Side-chain changes in a minibinder modelled against ribonuclease VapC22

The target is VapC22, a ribonuclease from the PVC group of bacteria; the chain shown may be a single domain of it. Its site combines hydrophobic helical surface with charged and polar residues on neighbouring helices and loops. All structures and binding outcomes here are computed, and none is measured.

Target sequence: MIVADTHVVIWDALEPGKLSTAAKRALTQADRTDGILICEITLWEIAMLMKKKRLAVDADYQTFIDLVLQSRNYILQNLTPAIADASVNIDLGKNKDPADHIIAATAQIKGVSLISADNLIQTSLAVKTIW

Starting binder sequence: NEEKEIEIKKMMAETAKLMMRAAEELKKVKASPDKDKDKIQYYREKILMNIHARAALLRELMKLQ

Modelled complex:
Amino acid sequence: MIVADTHVVIWDALEPGKLSTAAKRALTQADRTDGILICEITLWEIAMLMKKKRLAVDADYQTFIDLVLQSRNYILQNLTPAIADASVNIDLGKNKDPADHIIAATAQIKGVSLISADNLIQTSLAVKTIW
Amino acid sequence: NEEKEIEIKKMMAETAKLMMRAAEELKKVKASPDKDKDKIQYYREKILMNIHARAALLRELMKLQ
């Protein structure tokens, strides 16, 4: 089981060539086994990226996200009290993005690796990353 | 060219139909008592393949516009 950050979900759906070899392998393995954790905050981030036209998709958001969630063994992870508490205490260095903090804290609480291309998250000791 | 743009739009419409059909079939397999894991994985891969194809077609269409 692994956690995918928001960009990994987007790239897997729209631009799979941007995924590293290790990320593709980890996604395929988790897809066929225990699944890929996706935080509920990622749903909001994708909606915001579409609203801001930072994401080119020929479908409305609800249609797009429903199809993406059916394209792999995704498991939606709610924001629990434990994850919320961990998210404000996790040290990601100069990364101050609240969504990244929630996603990284989810991986930490679940005791699983995070797929992320973010260099600041990768160099953090708080979470094990795959890239 | 207008002819190329029309063809891309037709292919995008076809991928949308295939994508929606695969999603409907996936829901049926998941609702089935036996929940055949091989069929579930097959329809997941069909959905993802069509999402990839549609994204590629959209990028080609945007180059013409």
């Amino acid at each position: 089981m692994i956690v995918a950050d928001t960009h990994v979900v987007i790239w897997d759906a729209l631009e799979p060539g941007k995924l590293s070899t290790a990320a593709k392998r980890a996604l395929t393995q988790a897809d066929r086994t225990d699944g890929i954790l996706i935080c509920e905050i990622t749903l909001w981030e994708i909606a915001m990226l579409m609203k801001k036209k930072r994401l080119a998709v020929d479908a409305d958001y609800q249609t797009f996200i429903d199809l993406v969630l059916q394209s792999r063994n995704y498991i939606l992870q709610n924001l629990t009290p434990a994850i919320a508490d961990a998210s404000v205490n996790i040290d990601l260095g100069k990364n101050k993005d609240p969504a990244d903090h929630i996603i990284a804290a989810t991986a930490q609480i679940k005791g699983v690796s995070l797929i992320s291309a973010d260099n600041l998250i990768q160099t953090s000791l708080a979470v094990k990353t795959i890239w | 060219n207008e002819e190329k743009e029309i063809e891309i739009k037709k292919m995008m419409a076809e991928t949308a139909k295939l994508m929606m059909r695969a999603a409907e079939e996936l829901k049926k397999v998941k609702a089935s008592p036996d929940k055949d894991k091989d069929k579930i994985q097959y329809y997941r891969e069909k959905i993802l393949m069509n999402i990839h194809a549609r994204a590629a077609l959209l990028r080609e269409l945007m180059k013409l516009q």

The 65-residue binder makes most of its contacts through its second helix, which lies across target Ala13, Leu14, Leu67 and Val68. Target Asp31, Arg32 and Gln70 to Asn73 flank this patch at one end, and Ala56 to Asp58 at the other. Each mutant is built on the best design so far and compared with it.

Once leucine 26 to valine, leucine 48 to glutamate and isoleucine 51 to valine are in the sequence, predicted affinity is far lower. No reliable bound structure emerges, so the new contacts are unknown. The original residues rest against target Gln70, Ser71 and the Ala13, Leu67 and Val68 patch, respectively. Shorter side chains and a charge in the interface may both cost packing.

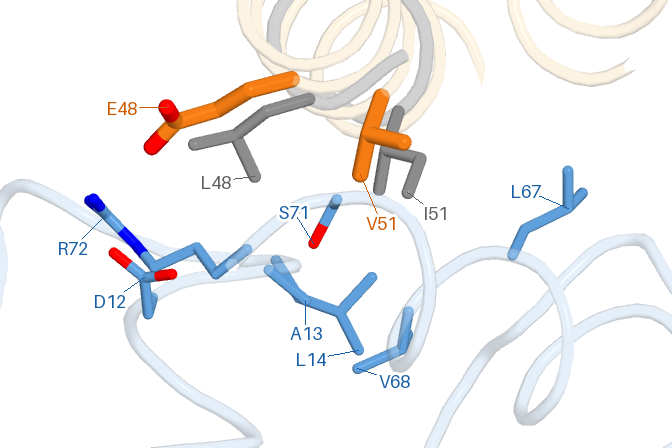
Binder isoleucine 51 to valine and leucine 48 to glutamate, overlaid on the earlier pose near target Ala13, Leu67 and Ser71, with old side chains gray, new ones orange and target residues blue. Throughout, dashed lines are the polar contacts of just the one model drawn; the text goes by what most predictions agree on, which may be fewer bonds.

After leucine 26 to alanine, arginine 44 to leucine and arginine 54 to alanine, the binder is predicted to hold the target much more loosely, and its position is uncertain. Binder Arg44 lies along target Ser71 to Asn73, and binder Arg54 forms a salt bridge with target Asp58. Neither replacement offers the same reach or charge.

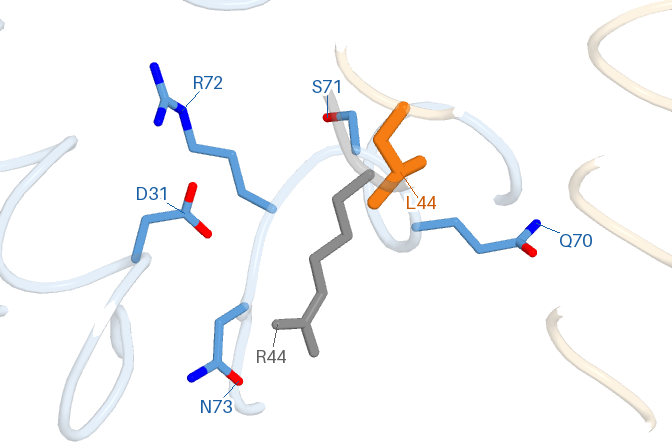
Binder arginine 44 to leucine, overlaid on the earlier pose near target Ser71, Arg72 and Asn73.

Judged against the starting design, the mutant with methionine 12 to arginine, methionine 19 to tyrosine and leucine 48 to threonine has a far looser predicted hold, with no dependable placement. The old side chains meet target Asp58, Leu67 and Ser71, respectively. All three replacements are more polar and may pack less well.

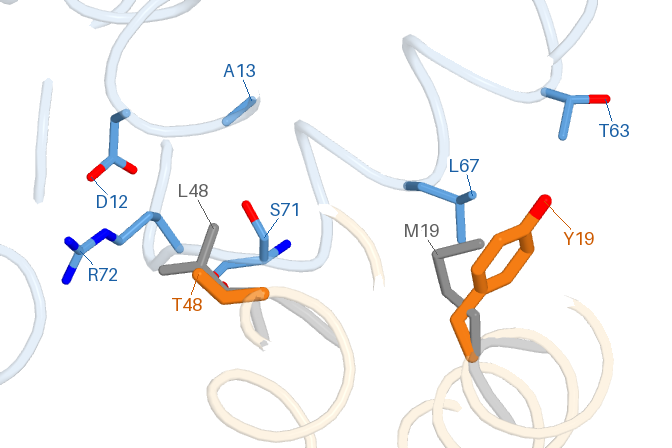
Binder leucine 48 to threonine and methionine 19 to tyrosine near target Leu67, Ser71 and Arg72.

Here isoleucine 51 to valine, arginine 54 to threonine and methionine 62 to serine lower predicted binding sharply and leave the complex uncertain. Each shortens a contacting side chain, plausibly weakening the hydrophobic patch, the pairing with target Asp58 and the contact with target Ala56 together.

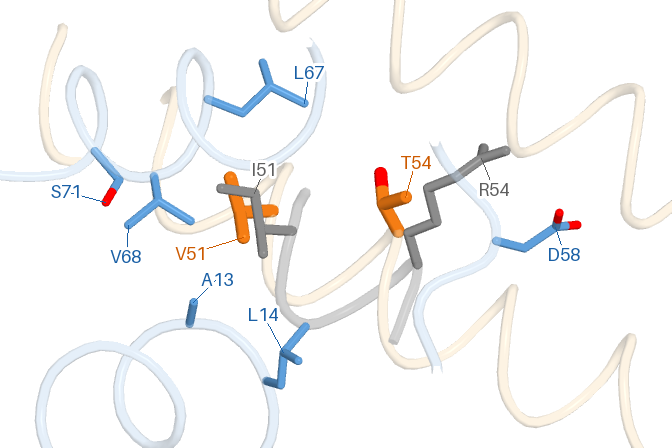
Binder isoleucine 51 to valine and arginine 54 to threonine near target Ala13, Asp58, Leu67 and Val68.

With leucine 26 to tryptophan, arginine 44 to lysine and glutamate 45 to aspartate in place, expected affinity is far lower, and no trustworthy pose results. Both charges are preserved, but aspartate may be too short for the salt bridge that binder Glu45 makes with target Arg32. Tryptophan may also crowd target Gln70.

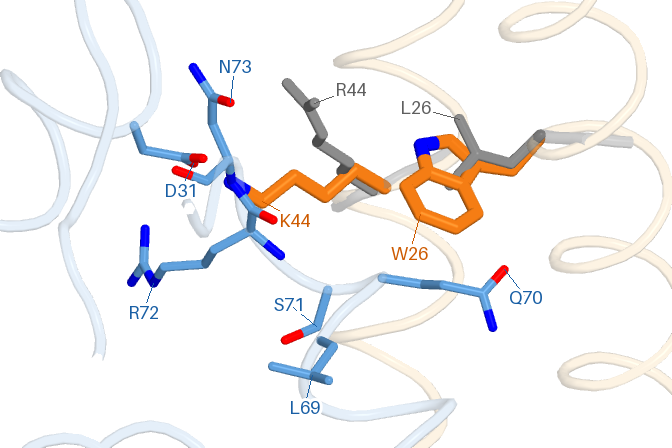
Binder arginine 44 to lysine and leucine 26 to tryptophan, overlaid on the earlier pose near target Gln70 to Asn73.

After arginine 44 to serine, isoleucine 47 to asparagine and histidine 52 to methionine, the modelled grip is much looser and the binding position unresolved. The first two changes put small polar groups where larger side chains cover target Gln70 to Asn73. Methionine cannot reproduce the histidine's hydrogen bond to the backbone of target Asp12.

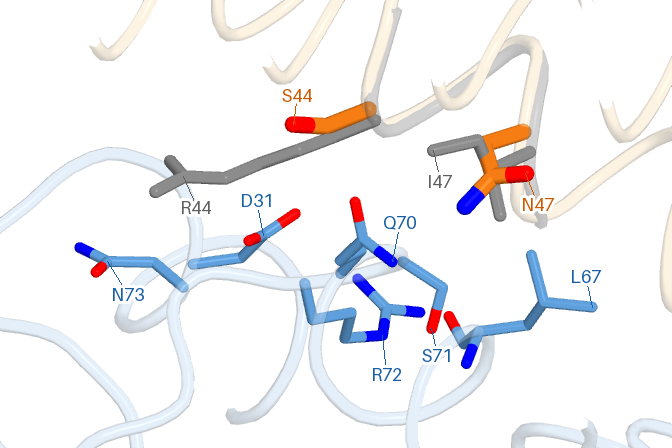
Binder arginine 44 to serine and isoleucine 47 to asparagine, overlaid on the earlier pose near target Gln70 to Asn73.

Judged against the starting design, the mutant with glutamate 5 to methionine, isoleucine 51 to methionine and leucine 58 to phenylalanine has a firmer predicted hold. Binder Met51 keeps target Ala13, Leu67 and Val68 and also reaches Phe64, while binder Phe58 covers target Ala56 to Asp58 as leucine does. Binder Leu48 gains target Arg72, and binder Met62 loses target Ala56. Position 5 makes no steady contact, so fuller hydrophobic packing at 51 and 58 is the likelier explanation. All three changes are carried forward.

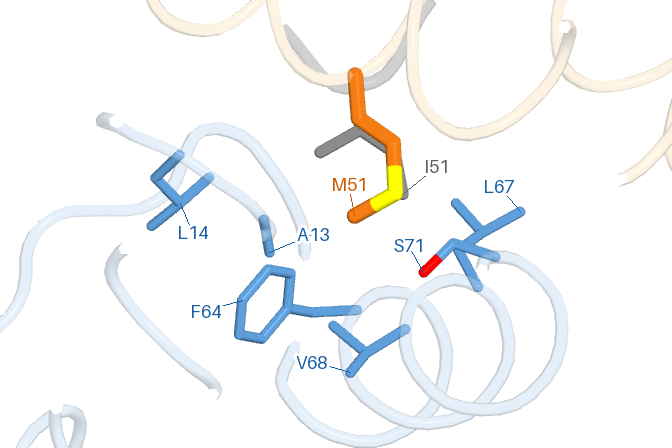
Binder isoleucine 51 to methionine near target Ala13, Phe64, Leu67 and Val68.

Here alanine 23 to leucine, methionine 51 to isoleucine and phenylalanine 58 to tryptophan lower predicted binding. Binder Ile51 loses target Phe64 and Val68, and binder Trp58 retains only target Asp58, suggesting that a bigger ring need not fit better. New contacts from binder Leu23 and Lys30 to target Gln70 apparently do not compensate.

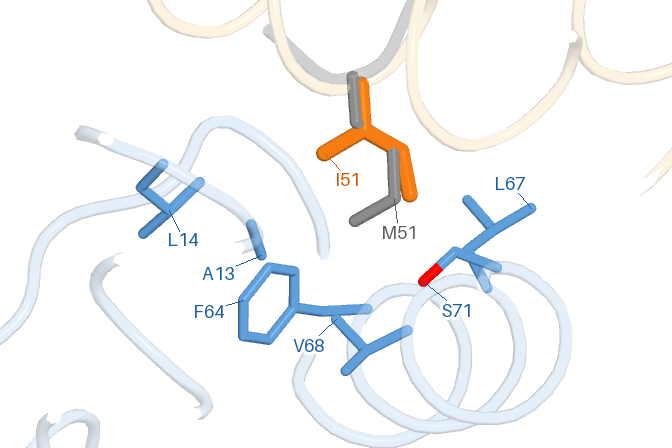
Binder methionine 51 to isoleucine near target Ala13, Phe64, Leu67 and Val68.

Once methionine 51 to leucine, histidine 52 to phenylalanine and phenylalanine 58 to methionine are introduced, computed affinity is lower. Positions 51 and 58 keep their partners. Binder Phe52 remains against target Pro16 and has a backbone-to-backbone hydrogen bond with target Ala13, but the bond to target Asp12 disappears, which may account for part of the decline.

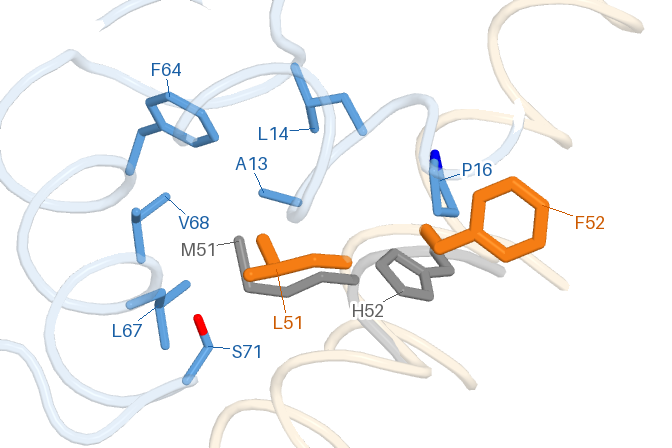
Binder methionine 51 to leucine and histidine 52 to phenylalanine near target Ala13, Pro16, Phe64 and Leu67.

After methionine 12 to leucine, arginine 44 to glycine and leucine 48 to phenylalanine, the binder is expected to hold on far more loosely and cannot be placed reliably. Glycine removes the side chain lying along target Ser71 to Asn73 and tends to destabilize helices. Phenylalanine may be too bulky beside target Ser71 and Arg72.

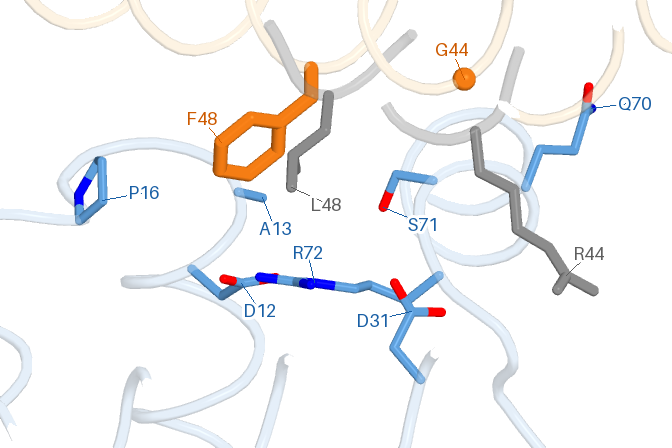
Binder leucine 48 to phenylalanine and arginine 44 to glycine near target Asp12, Ser71 and Arg72.

Relative to the best design so far, lysine 27 to phenylalanine, glutamate 45 to leucine and histidine 52 to serine give a much looser modelled hold. Neither binder Phe27 nor Leu45 makes steady contact. The salt bridge to target Arg32 is gone, as are the hydrogen bonds from binder Gln41 to target Asp31 and from position 52 to target Asp12. Losing these polar anchors together probably explains much of the drop.

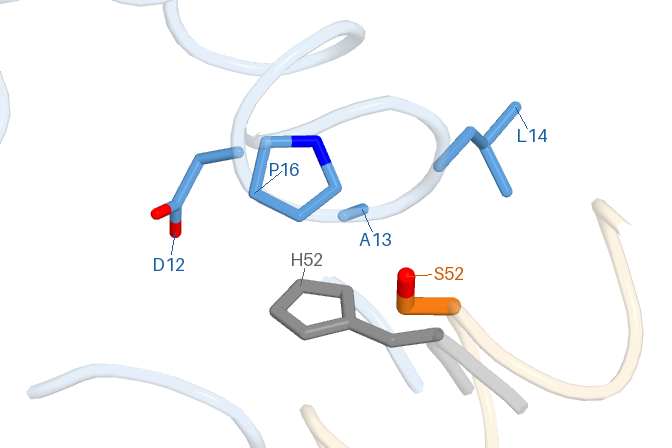
Binder histidine 52 to serine near target Asp12, Ala13 and Pro16.

Here leucine 26 to glutamine, isoleucine 47 to leucine and arginine 59 to isoleucine keep predicted binding about steady. Binder Leu47 preserves the contacts with target Gln70 and Ser71. Binder Gln26 gains a hydrogen bond to the backbone of target Gln70, perhaps offsetting the one that Arg59 made to the backbone of target Leu14. The changes are not retained.

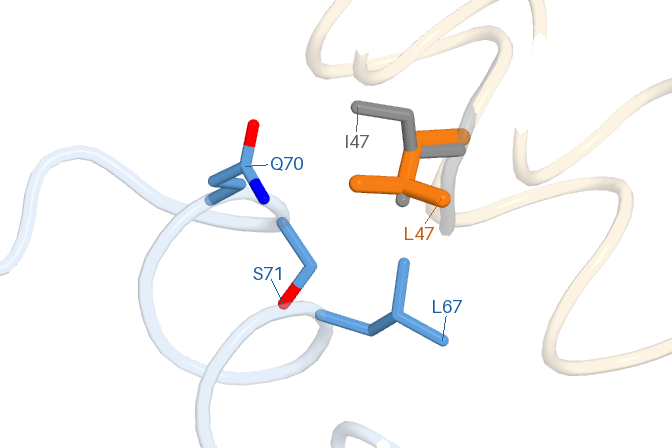
Binder isoleucine 47 to leucine near target Leu67, Gln70 and Ser71.

With alanine 23 to proline, leucine 26 to histidine and arginine 54 to lysine in the sequence, predicted affinity is lower. The contacts do not readily explain this: binder Lys54 keeps the salt bridge to target Asp58, and binder His26 gains a hydrogen bond to target Gln70. Proline meets target Leu67 but may strain the binder's first helix.

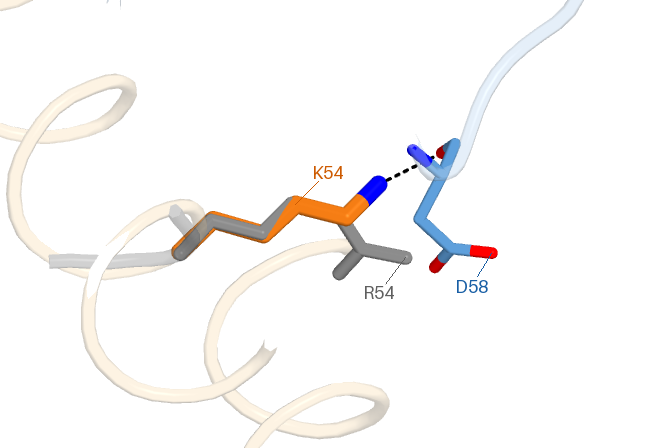
Binder arginine 54 to lysine beside target Asp58.

After methionine 12 to leucine, glutamine 41 to phenylalanine and phenylalanine 58 to methionine, the computed grip is looser. Binder Phe41 leans on target Arg32, but the hydrogen bond to target Asp31 and the salt bridge from binder Glu45 are lost. Binder Met58 gives up target Ala56 and Val57, and binder Leu12 only grazes target Asp58, so both ends of the interface appear weakened.

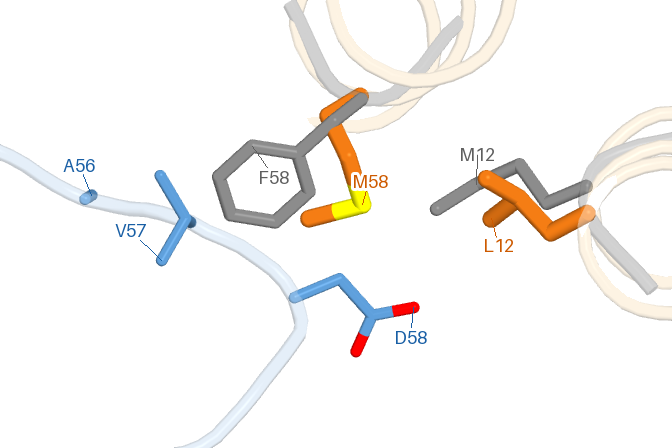
Binder phenylalanine 58 to methionine and methionine 12 to leucine near target Ala56, Val57 and Asp58.

Judged against the best design so far, the mutant with lysine 27 to arginine, glutamine 41 to lysine and arginine 44 to lysine has a looser predicted hold. Binder Lys41 trades the hydrogen bond to target Asp31 for likely repulsion from target Arg32, whose salt bridge with binder Glu45 disappears. Binder Lys44 only skims the surface that arginine covers, and binder Arg27 stays peripheral.

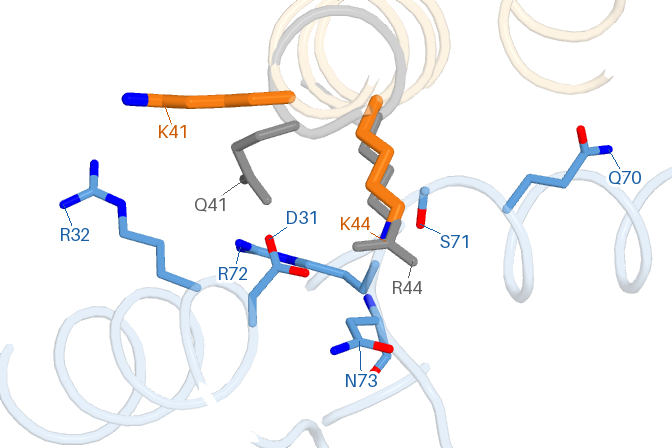
Binder arginine 44 to lysine and glutamine 41 to lysine near target Asp31, Arg32 and Ser71 to Asn73.

Here methionine 12 to lysine, alanine 23 to tryptophan and histidine 52 to leucine lower modelled binding greatly. Binder Lys12 gains a salt bridge to target Asp58, and binder Trp23 spreads over target Asp66, Leu67 and Gln70. However, binder Leu26 and Ile47 lose target Gln70, possibly displaced by the large ring, and binder Leu52 lacks the hydrogen bond to target Asp12.

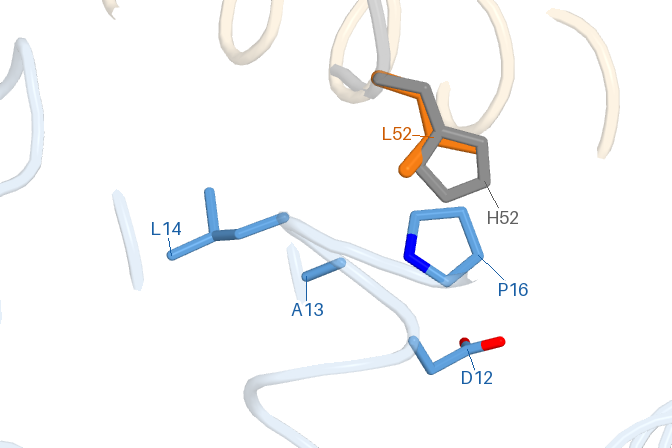
Binder histidine 52 to leucine near target Asp12, Ala13, Leu14 and Pro16.

Once leucine 48 to tyrosine, alanine 55 to leucine and phenylalanine 58 to valine are present, expected affinity is far lower, and no credible complex is obtained. The larger side chains may not fit where binder Leu48 meets target Ser71 and Arg72 and binder Ala55 meets target Leu14. Valine probably covers less of target Ala56 to Asp58.

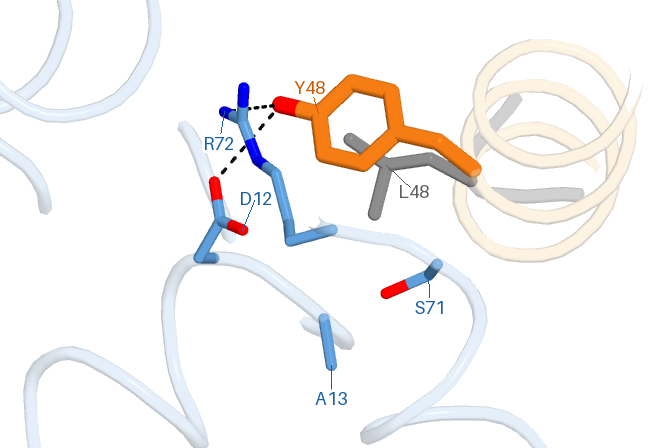
Binder leucine 48 to tyrosine near target Asp12, Ala13, Ser71 and Arg72.

After alanine 23 to valine, histidine 52 to glutamine and arginine 54 to histidine, the binder is predicted to hold on more tightly than the best design so far. Binder Gln52 preserves the hydrogen bond to the backbone of target Asp12, binder His54 replaces the salt bridge to target Asp58 with a hydrogen bond, and binder Val23 remains marginal. Binder Leu48 and Arg59 gain target Asp12 and Glu15, respectively, while binder Met12 and Leu26 lose their contacts and Met51 loses target Phe64. The helix may seat better, although the contacts give no clear cause. These changes are kept.

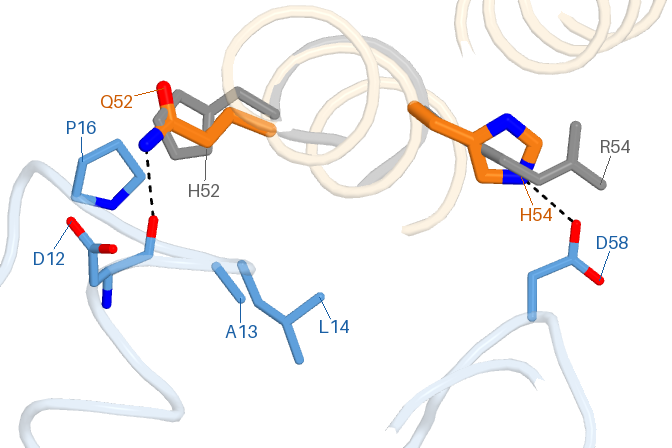
Binder histidine 52 to glutamine and arginine 54 to histidine near target Asp12, Pro16 and Asp58.

This mutant is the best overall, with a confidently modelled interface and far better predicted binding than the start. It carries Met5, Val23, Met51, Gln52, His54 and Phe58.

Final binder sequence: NEEKMIEIKKMMAETAKLMMRAVEELKKVKASPDKDKDKIQYYREKILMNMQAHAALFRELMKLQ

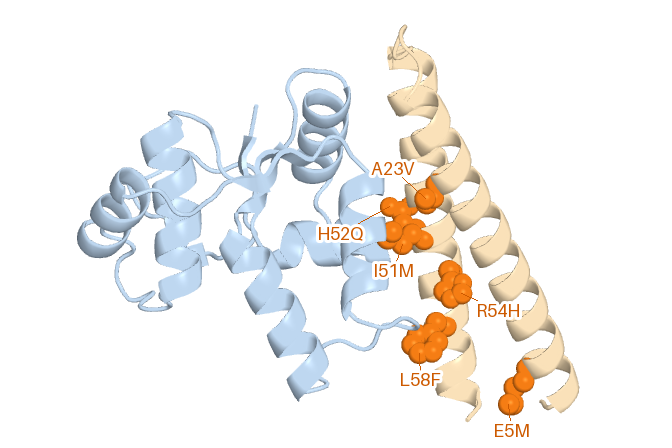
The whole final complex, with the target pale blue, the binder pale orange and side chains that differ from the start as orange spheres.

Because the changes come in groups, each positional preference is an inference. The predictions favor hydrophobic contacts along the binder's second helix: methionine at 51 against target Ala13, Leu67 and Val68, phenylalanine at 58 against target Ala56 to Asp58, a small residue at 55 against target Leu14, and aliphatic side chains at 47 and 48 beside target Ser71. Binder Met19 adds cover for target Leu67 from the first helix.

Around these, the predictions favor side chains that donate hydrogen bonds from binder position 52 to the backbone of target Asp12 and from 54 to target Asp58; a salt bridge at 54 appears optional. They also favor binder Gln41 facing target Asp31, Glu45 paired with target Arg32, and Arg44 along target Ser71 to Asn73. They argue against replacing those three residues, against valine at 51, polar or aromatic residues at 48 and nonpolar residues at 52, and against proline or tryptophan at 23.